# A nanobody against the R3H domain of NF-X1

The target is the R3H domain of the transcriptional repressor NF-X1 homolog from Caenorhabditis elegans: IDFVKSVEKILIDLVIQILSGEAYHDTFRAHLPAMSIEKRRFVHEYANFFNIASESVDSPPKRSIVLTAVR

The starting binder is a nanobody of 122 residues: QWQLVESGGGLVQAGGSLRLSCTASGFTVSEVLMGWYRQTAGNEREWVAAIAVTGSTYYADSVKGRFTISRDNAKNTVYLQMNSLKPEDTAVYYCAAVDFRRGGGGPLGAYWGQGTPVTVSS

This is the structural model for those sequences.
Amino acid sequence: IDFVKSVEKILIDLVIQILSGEAYHDTFRAHLPAMSIEKRRFVHEYANFFNIASESVDSPPKRSIVLTAVR
Amino acid sequence: QWQLVESGGGLVQAGGSLRLSCTASGFTVSEVLMGWYRQTAGNEREWVAAIAVTGSTYYADSVKGRFTISRDNAKNTVYLQMNSLKPEDTAVYYCAAVDFRRGGGGPLGAYWGQGTPVTVSS
Repeated sequence: IDFVKSVEKILIDLVIQILSGEAYHDTFRAHLPAMSIEKRRFVHEYANFFNIASESVDSPPKRSIVLTAVR
Repeated sequence: QWQLVESGGGLVQAGGSLRLSCTASGFTVSEVLMGWYRQTAGNEREWVAAIAVTGSTYYADSVKGRFTISRDNAKNTVYLQMNSLKPEDTAVYYCAAVDFRRGGGGPLGAYWGQGTPVTVSS
């Protein structure tokens, strides 16, 4: 199944929230499930392409990513 | 430098169809997240559809099955095909491009077109 597409949808949802109207906060976060180091590397690279901050959290094997979009 | 020009809006009867175009200059539409938003007077902009760099498409629930976003890279143009139009689709439609050039973690910005009005009569 398409891991890349699932990450993309989450990133797009964050962008949509930032760009929509007046009920917005300036910051939106998404917490992703635990994933392998190779998958986390991809998420960091793709989030950077979307100008969305990404941070690895927790310890292996539960290590995951928090995405932060800022207006 | 970045510009977006929407066209194709107009008056159409309910049940009809319309295709909106958004032609970009200063950047390549396949390299950024492109989307359509719409706005009625006195309300916030409502997201309608998006097409990602990968080519994947996404839609608001209110338009799924009726609207299709696509792009023509040769013409540097994004389209919104709107079928089975309803009076509640009446709005000014805006094309948007998300600026990814600043790198991760900075404030997000978007470039907007001037809008193309769509009126759906009953």

The site on the target combines hydrophobic helical residues, including Ile12, Val15, Ile18, Leu19, Tyr46, Phe49 and Phe50, with charged Lys5, Glu8 and Lys9. Its Asn51 lies in a loop and its Val70 in a strand. Numbering is sequential along each chain and follows no antibody scheme.

All structures and outcomes here are computed predictions, not measurements. Each design mutates the best binder so far, called the template. The first template, the starting nanobody, has no reliably predicted position on the target.

## Arginine 101 to glycine, proline 107 to isoleucine

Neither original CDR3 residue has assignable contacts. With glycine and isoleucine in their places, the target is predicted to find the binder an essentially unchanged partner, and the template stays.

Gly101 hydrogen-bonds through its backbone to target Asn51, while Ile107 rests on target Val15 and Ile18 and pairs backbones with Val70. These plausible contacts bring no clear advantage.

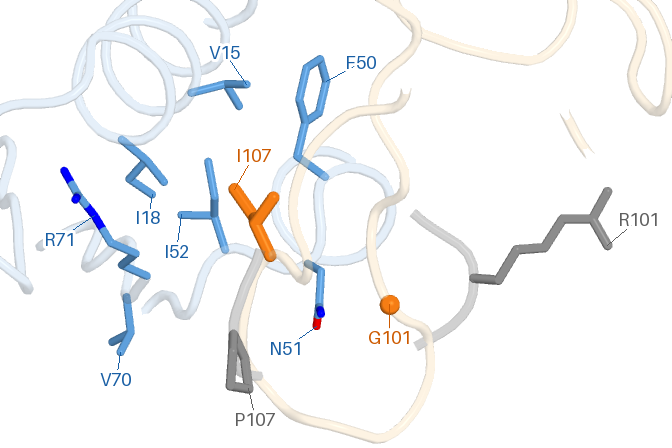
Arginine 101 to glycine and proline 107 to isoleucine, with old side chains gray, new ones orange, and target residues including Val15, Ile18, Asn51 and Val70 blue. Only one of the repeated predictions is pictured each time, with dashes for its possible hydrogen bonds; only those that persist from model to model count as bonds in the text.

## Phenylalanine 100 to leucine, leucine 108 to asparagine

These CDR3 residues also start without defined contacts. The variant's complex is predicted to hold less tightly than the template's, and both mutations are dropped. Its placement remains uncertain, so contacts cannot explain the loss.

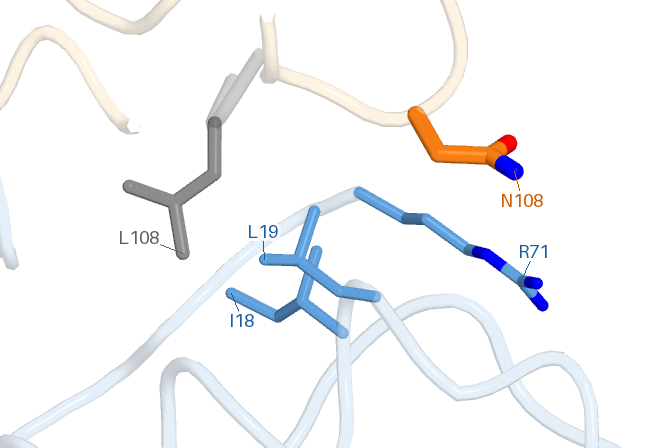
Leucine 108 to asparagine, binders superposed, with target Ile18, Leu19 and Arg71.

## Threonine 54 to arginine

Thr54, in the binder's CDR2, has no established partner. Bearing arginine there, the binder is predicted to bind more strongly, and it becomes the template.

The nanobody now has a defined position, with Arg54 against target Val4 and in a salt bridge with target Glu8. A long, positive side chain probably reaches partners that threonine cannot.

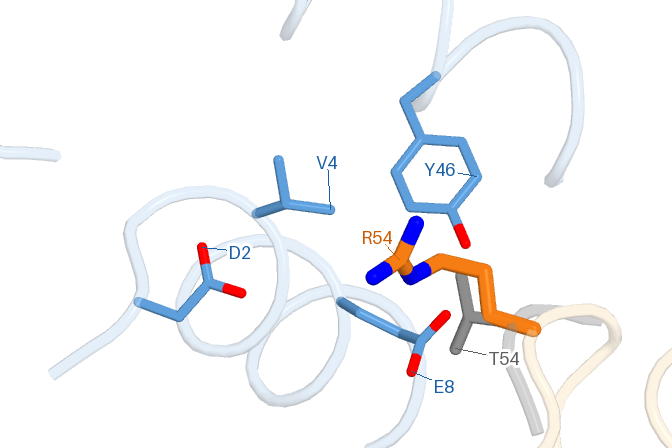
Threonine 54 to arginine, with target Asp2, Val4, Glu8 and Tyr46.

## Valine 53 to proline, serine 56 to glycine

In CDR2, Val53 touches target Phe49 and Ser56 hydrogen-bonds to target Glu8. If proline and glycine are engineered in, the target is expected to find the binder a tighter partner. Both are carried forward.

Pro53 meets target Phe49 and Phe50, and binder Glu44 reaches target Gly21. Gly56 only grazes target Glu8, the Arg54 salt bridge disappears, and binder Val98 leaves target Val15. Proline's ring suits aromatic faces, which may outweigh the lost polar bonds, though this design cannot separate the two mutations.

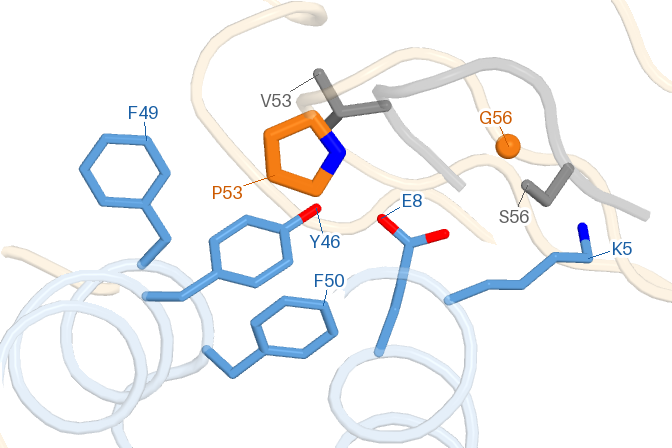
Valine 53 to proline and serine 56 to glycine, with target Glu8, Tyr46, Phe49 and Phe50.

## Phenylalanine 100 to leucine

Binder Phe100 lies against target Phe49. The leucine variant's complex is predicted to hold about as tightly as the template's, so the template stays.

Leu100 touches target Phe49 and Phe50, and the backbones of binder Gly103 and Gly105 bond to target Asn51, while binder Glu44 leaves target Gly21. An aliphatic side chain apparently serves as well as a ring here.

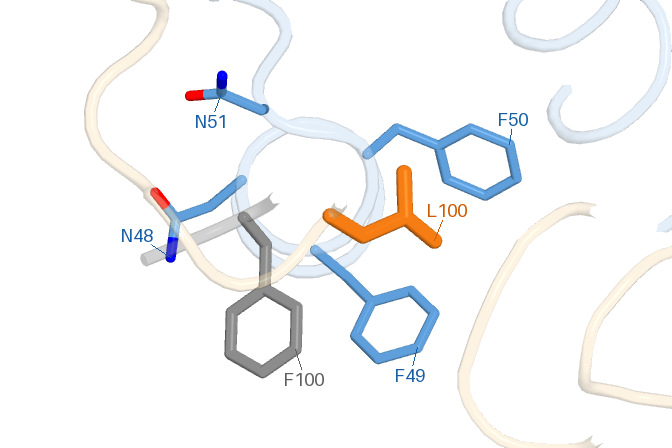
Phenylalanine 100 to leucine, with target Asn48, Phe49, Phe50 and Asn51.

## Arginine 54 to valine, glycine 106 to tyrosine

Binder Arg54 now rests on target Tyr46, and Gly106 in CDR3 skims target Val70. With valine and tyrosine substituted, the binder is predicted to bind far more weakly, and the design is discarded.

No reliable placement remains. Shortening residue 54 or crowding the glycine-rich loop could each be responsible.

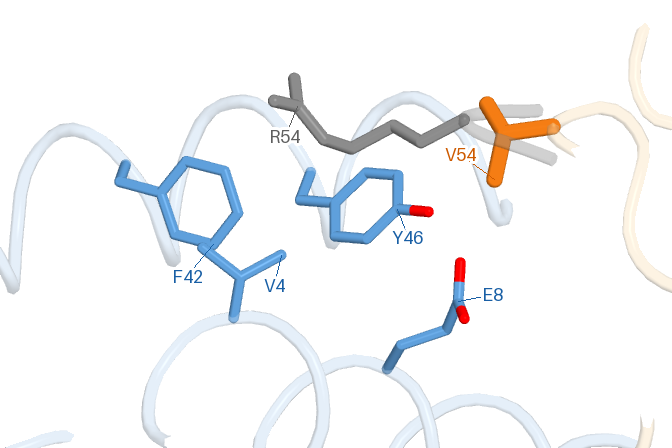
Arginine 54 to valine, with target Val4, Glu8, Phe42 and Tyr46.

## Proline 107 to isoleucine

Binder Pro107 brushes target Asn51, Val70 and Arg71. With isoleucine there, the target is predicted to find much the same partner, and the template stands.

Ile107 makes a backbone hydrogen bond to target Asn51. Its side chain finds no substantial packing, which may explain why added hydrophobicity earns little.

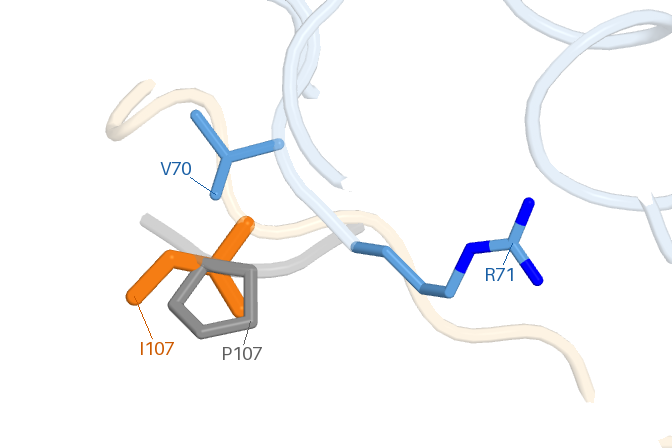
Proline 107 to isoleucine, with target Val70 and Arg71.

## Proline 53 to valine

Binder Pro53 spans target Phe49 and Phe50. With valine restored and Gly56 retained, the modelled complex holds less tightly than the template's, so proline stays.

Val53 reaches only target Phe49. Farther away, binder Leu108 loses its backbone bond to target Val70, and binder Trp112 leaves target Leu19. This reversal isolates a benefit of proline, probably from its fit against both rings or its restraint of CDR2.

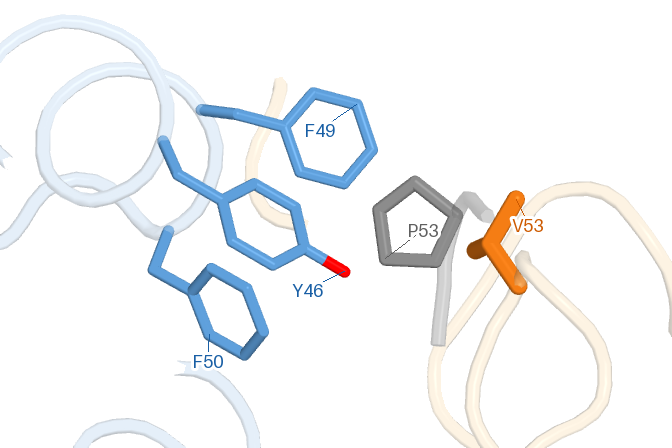
Proline 53 to valine, with target Tyr46, Phe49 and Phe50.

## Arginine 54 to serine, glycine 106 to arginine

Binder Arg54 leans on target Tyr46, while Gly106 scarcely meets target Val70. Bearing serine and arginine respectively, the binder is predicted to bind less strongly, and neither is kept.

Ser54 hydrogen-bonds to target Glu8, Arg106 only grazes target Asn51, and binder Tyr37 leaves target Leu19. A small polar contact may be poor compensation for arginine's packing, although either mutation could contribute.

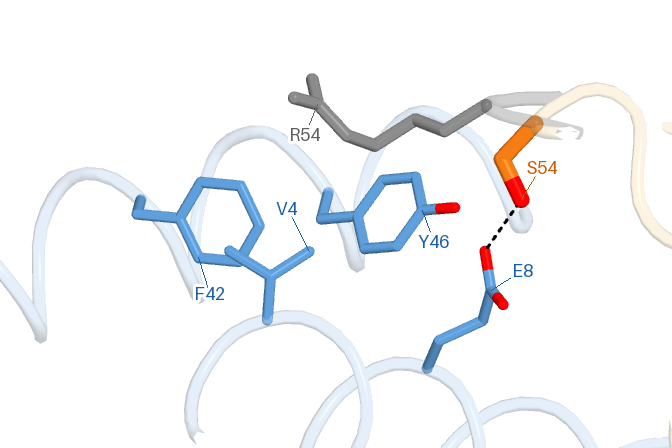
Arginine 54 to serine, with target Val4, Glu8, Phe42 and Tyr46.

## Arginine 54 to serine, proline 107 to isoleucine

Binder Arg54 contacts target Tyr46, and Pro107 lightly touches target Asn51, Val70 and Arg71. If both mutations are introduced, the target is predicted to find a far looser partner. The template stays.

The variant cannot be placed with confidence. Since Ile107 alone is about neutral, losing Arg54 is the likely cause in this combination.

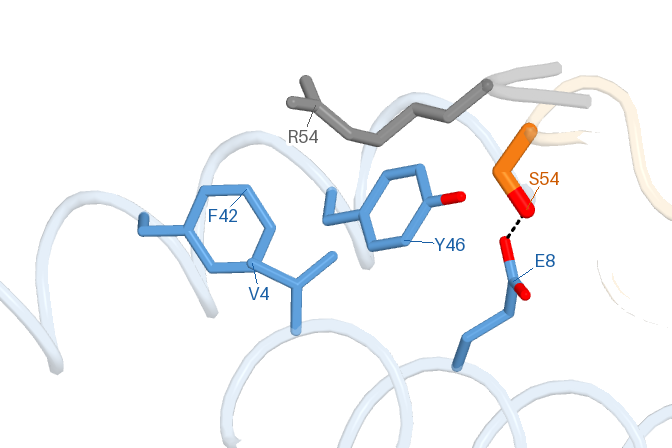
Arginine 54 to serine, beside target Val4, Glu8, Phe42 and Tyr46.

## Phenylalanine 100 to leucine, glycine 106 to arginine

Binder Phe100 sits on target Phe49, and Gly106 skims target Val70. The variant's complex is predicted to hold slightly less tightly than the template's, and it is set aside.

Leu100 meets target Phe49 and Phe50, and Arg106 makes a backbone bond to target Asn51. However, binder Leu108 and Trp112 lose target Val15 and Leu19, respectively. As Leu100 alone is about neutral, the small cost may come from arginine disturbing the loop.

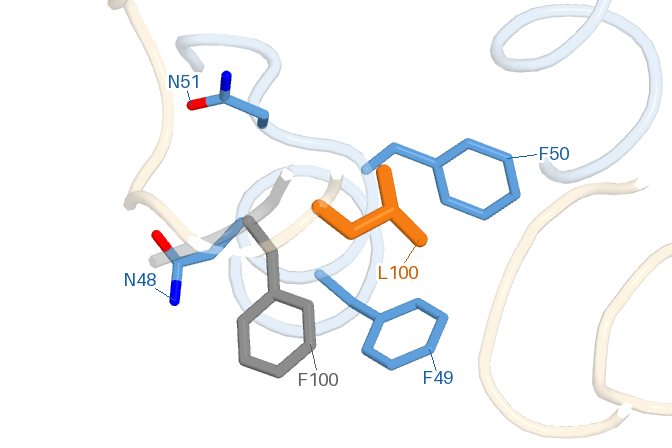
Phenylalanine 100 to leucine, beside target Asn48, Phe49, Phe50 and Asn51.

## Proline 107 to leucine

Binder Pro107 has only glancing contact with target Asn51, Val70 and Arg71. Bearing leucine instead, the binder is expected to bind less strongly, and the template is retained.

Leu107 covers target Val15 and Ile18 and pairs backbones with Val70, but binder Leu108 loses those same two hydrophobic partners. The new leucine seems to displace a useful neighbour, which isoleucine on this template does not do.

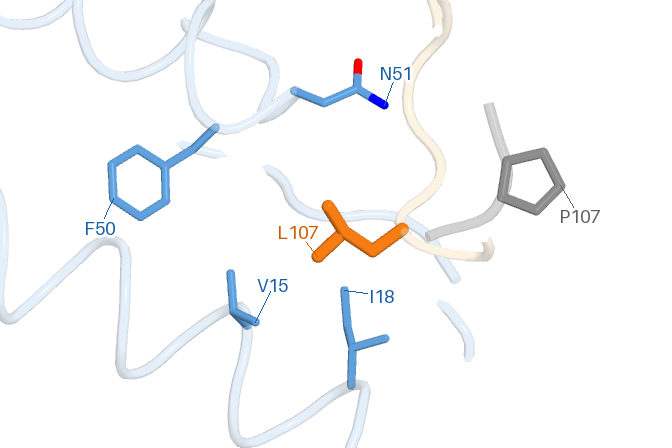
Proline 107 to leucine, binders superposed, with target Val15, Ile18, Phe50 and Asn51.

## Phenylalanine 100 to leucine, proline 107 to isoleucine

Binder Phe100 contacts target Phe49, while Pro107 sits at the edge of target Asn51, Val70 and Arg71. With both mutations engineered in, the target is predicted to find a tighter partner. This design becomes the template.

Leu100 lies against target Phe49 and Asn51, and the backbones of binder Ile107 and Gly103 bond to that asparagine. Binder Gly106 pairs backbones with target Val70 and binder Val98 regains target Val15, though binder Leu108 leaves target Asn51. Each mutation is about neutral alone, so together they probably let CDR3 settle into a better shape.

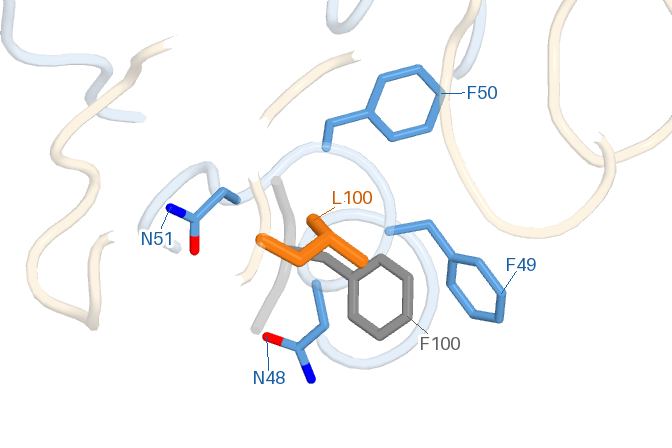
Phenylalanine 100 to leucine, near target Asn48, Phe49, Phe50 and Asn51.

## Arginine 54 to serine, tyrosine 58 to isoleucine

Binder Arg54 now touches target Val4 and Tyr46. Tyr58, also in CDR2, lies along target Lys5, Glu8, Lys9 and Ile12 and hydrogen-bonds to Glu8. The double variant's complex is predicted to hold far less tightly than the template's, and it is dropped.

No dependable placement survives, leaving each mutation's share unresolved.

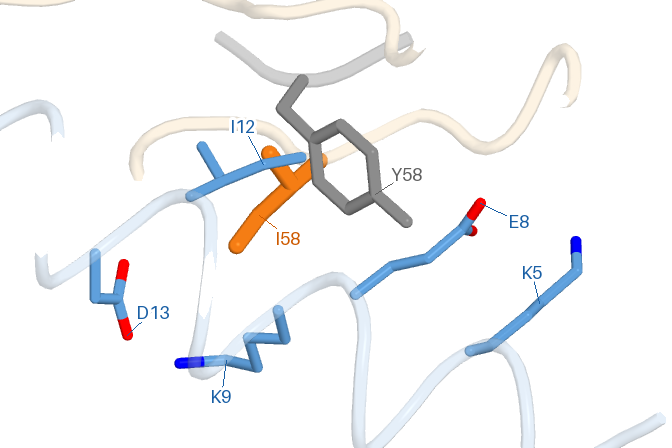
Tyrosine 58 to isoleucine, with target Lys5, Glu8, Lys9 and Ile12.

## Tyrosine 58 to isoleucine

Here only binder Tyr58, with its helix packing and bond to target Glu8, is replaced. Bearing isoleucine, the binder is predicted to bind far more weakly, so tyrosine stays.

Ile58 touches target Ile12 and Asp13, and the nanobody shifts, pulling its Leu33 off target Phe50 and its Tyr37 off target Leu19. Tyrosine's broad ring and hydroxyl probably help set the whole binder's orientation.

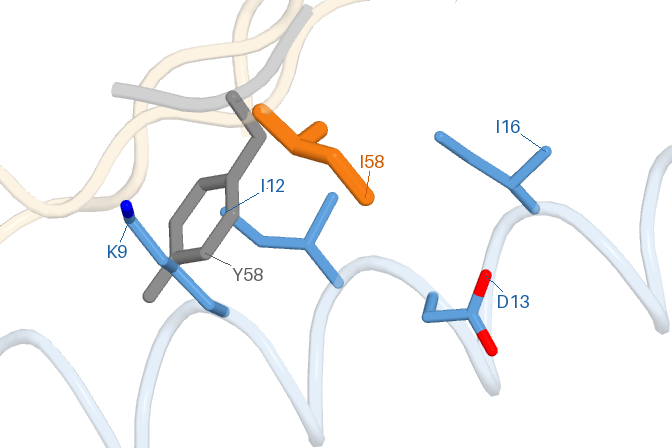
Tyrosine 58 to isoleucine, binders superposed, with target Lys9, Ile12, Asp13 and Ile16.

## Glutamate 31 to asparagine, arginine 54 to serine

Glu31 in CDR1 grazes target Phe49, and binder Arg54 rests on target Val4 and Tyr46. Given both mutations, the target is expected to find a far looser partner, and neither is kept.

Asn31 remains peripheral, while Ser54 bonds to target Glu8. Binder Pro53 loses target Phe50, and binder Tyr58 loses its packing against target Glu8. Removing arginine plausibly unsettles CDR2, though an effect of Asn31 cannot be excluded.

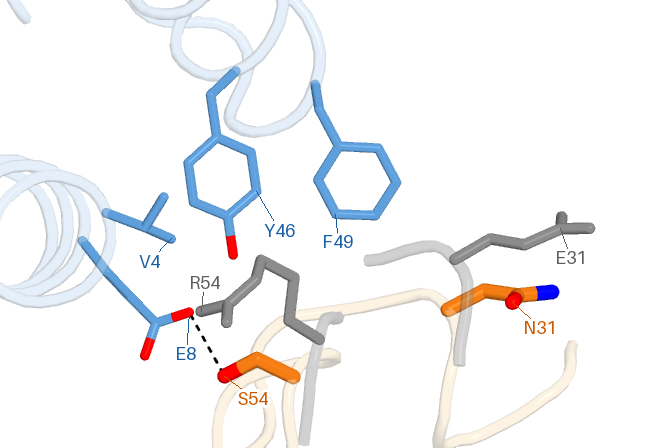
Glutamate 31 to asparagine and arginine 54 to serine, with target Val4, Glu8, Tyr46 and Phe49.

## Leucine 33 to isoleucine, proline 53 to phenylalanine

Leu33 in CDR1 nestles against target Ile12, Val15 and Phe50, and binder Pro53 against target Tyr46, Phe49 and Phe50. The variant's complex is computed to hold far less tightly, and the template stands.

Its placement becomes uncertain. Altered branching at 33 or a bulky ring at 53 might spoil a close fit.

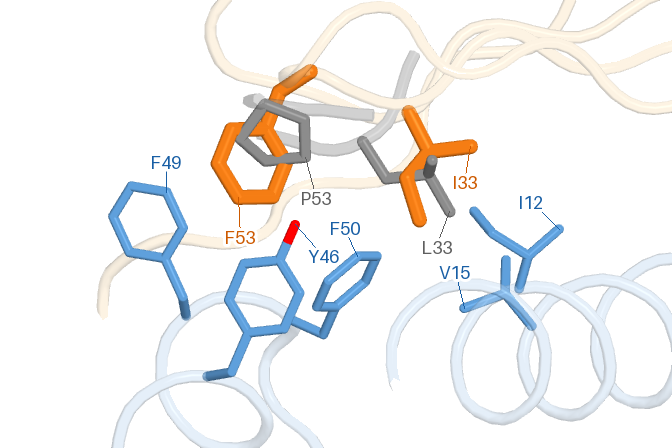
Leucine 33 to isoleucine and proline 53 to phenylalanine, with target Ile12, Val15, Tyr46, Phe49 and Phe50.

## Arginine 54 to histidine, glycine 105 to valine

Binder Arg54 spans target Val4 and Tyr46, and Gly105 in CDR3 brushes target Ala53 and Val70. Bearing histidine and valine, the binder is predicted to bind far more weakly, and both are discarded.

There is no reliable structure to interpret. Histidine's shorter reach and valine's restricted backbone are both possible causes.

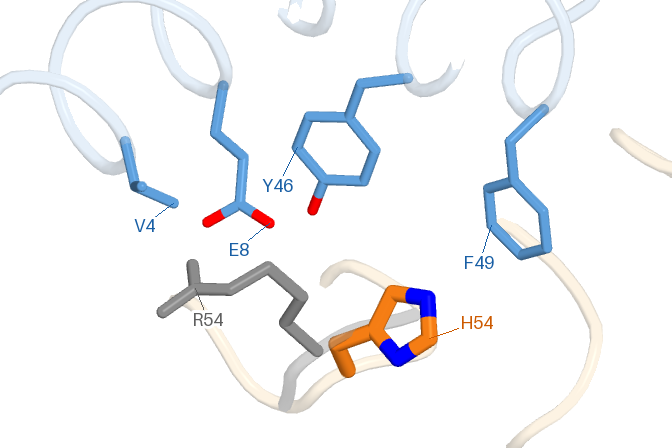
Arginine 54 to histidine, with target Val4, Glu8, Tyr46 and Phe49.

## The final design and what the target favors

The best design overall is: QWQLVESGGGLVQAGGSLRLSCTASGFTVSEVLMGWYRQTAGNEREWVAAIAPRGGTYYADSVKGRFTISRDNAKNTVYLQMNSLKPEDTAVYYCAAVDLRRGGGGILGAYWGQGTPVTVSS

It carries valine 53 to proline, threonine 54 to arginine, serine 56 to glycine, phenylalanine 100 to leucine and proline 107 to isoleucine. It is predicted to bind far better than the starting nanobody, with moderate confidence in the modelled interface.

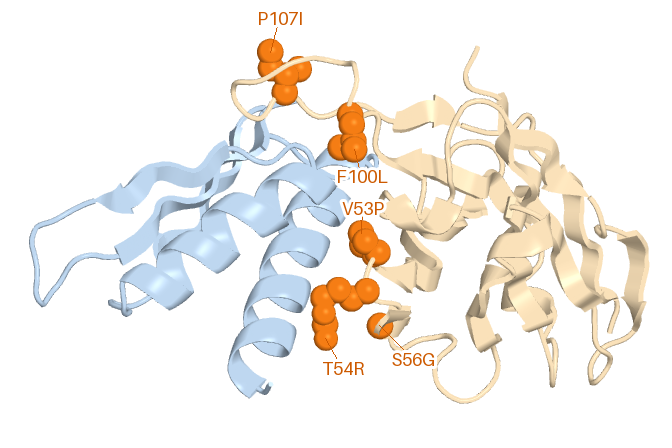
The final complex, with the target pale blue, the binder pale orange and the mutated side chains as orange spheres.

The predictions favor a CDR2 with compact proline at 53 against the target's aromatic cluster, long arginine at 54 across target Val4 and Tyr46, and tyrosine at 58 along the helix, bonded to target Glu8. Hydrophobic binder residues Leu33, Val98 and Leu108 cover the patch around target Val15, while framework Tyr37 and Trp112 meet target Leu19. In CDR3, Leu100 and Ile107 are favored as a pair, in a loop whose backbone bonds to target Asn51 and Val70.

The predictions disfavor valine at binder position 53, isoleucine at 58, and a leucine at 107 that competes with Leu108. Every design that shortens Arg54 or enlarges Gly105 or Gly106 also fares worse, although each carries a second mutation. Overall, they favor close packing and backbone hydrogen bonds that leave the existing hydrophobic contacts in place.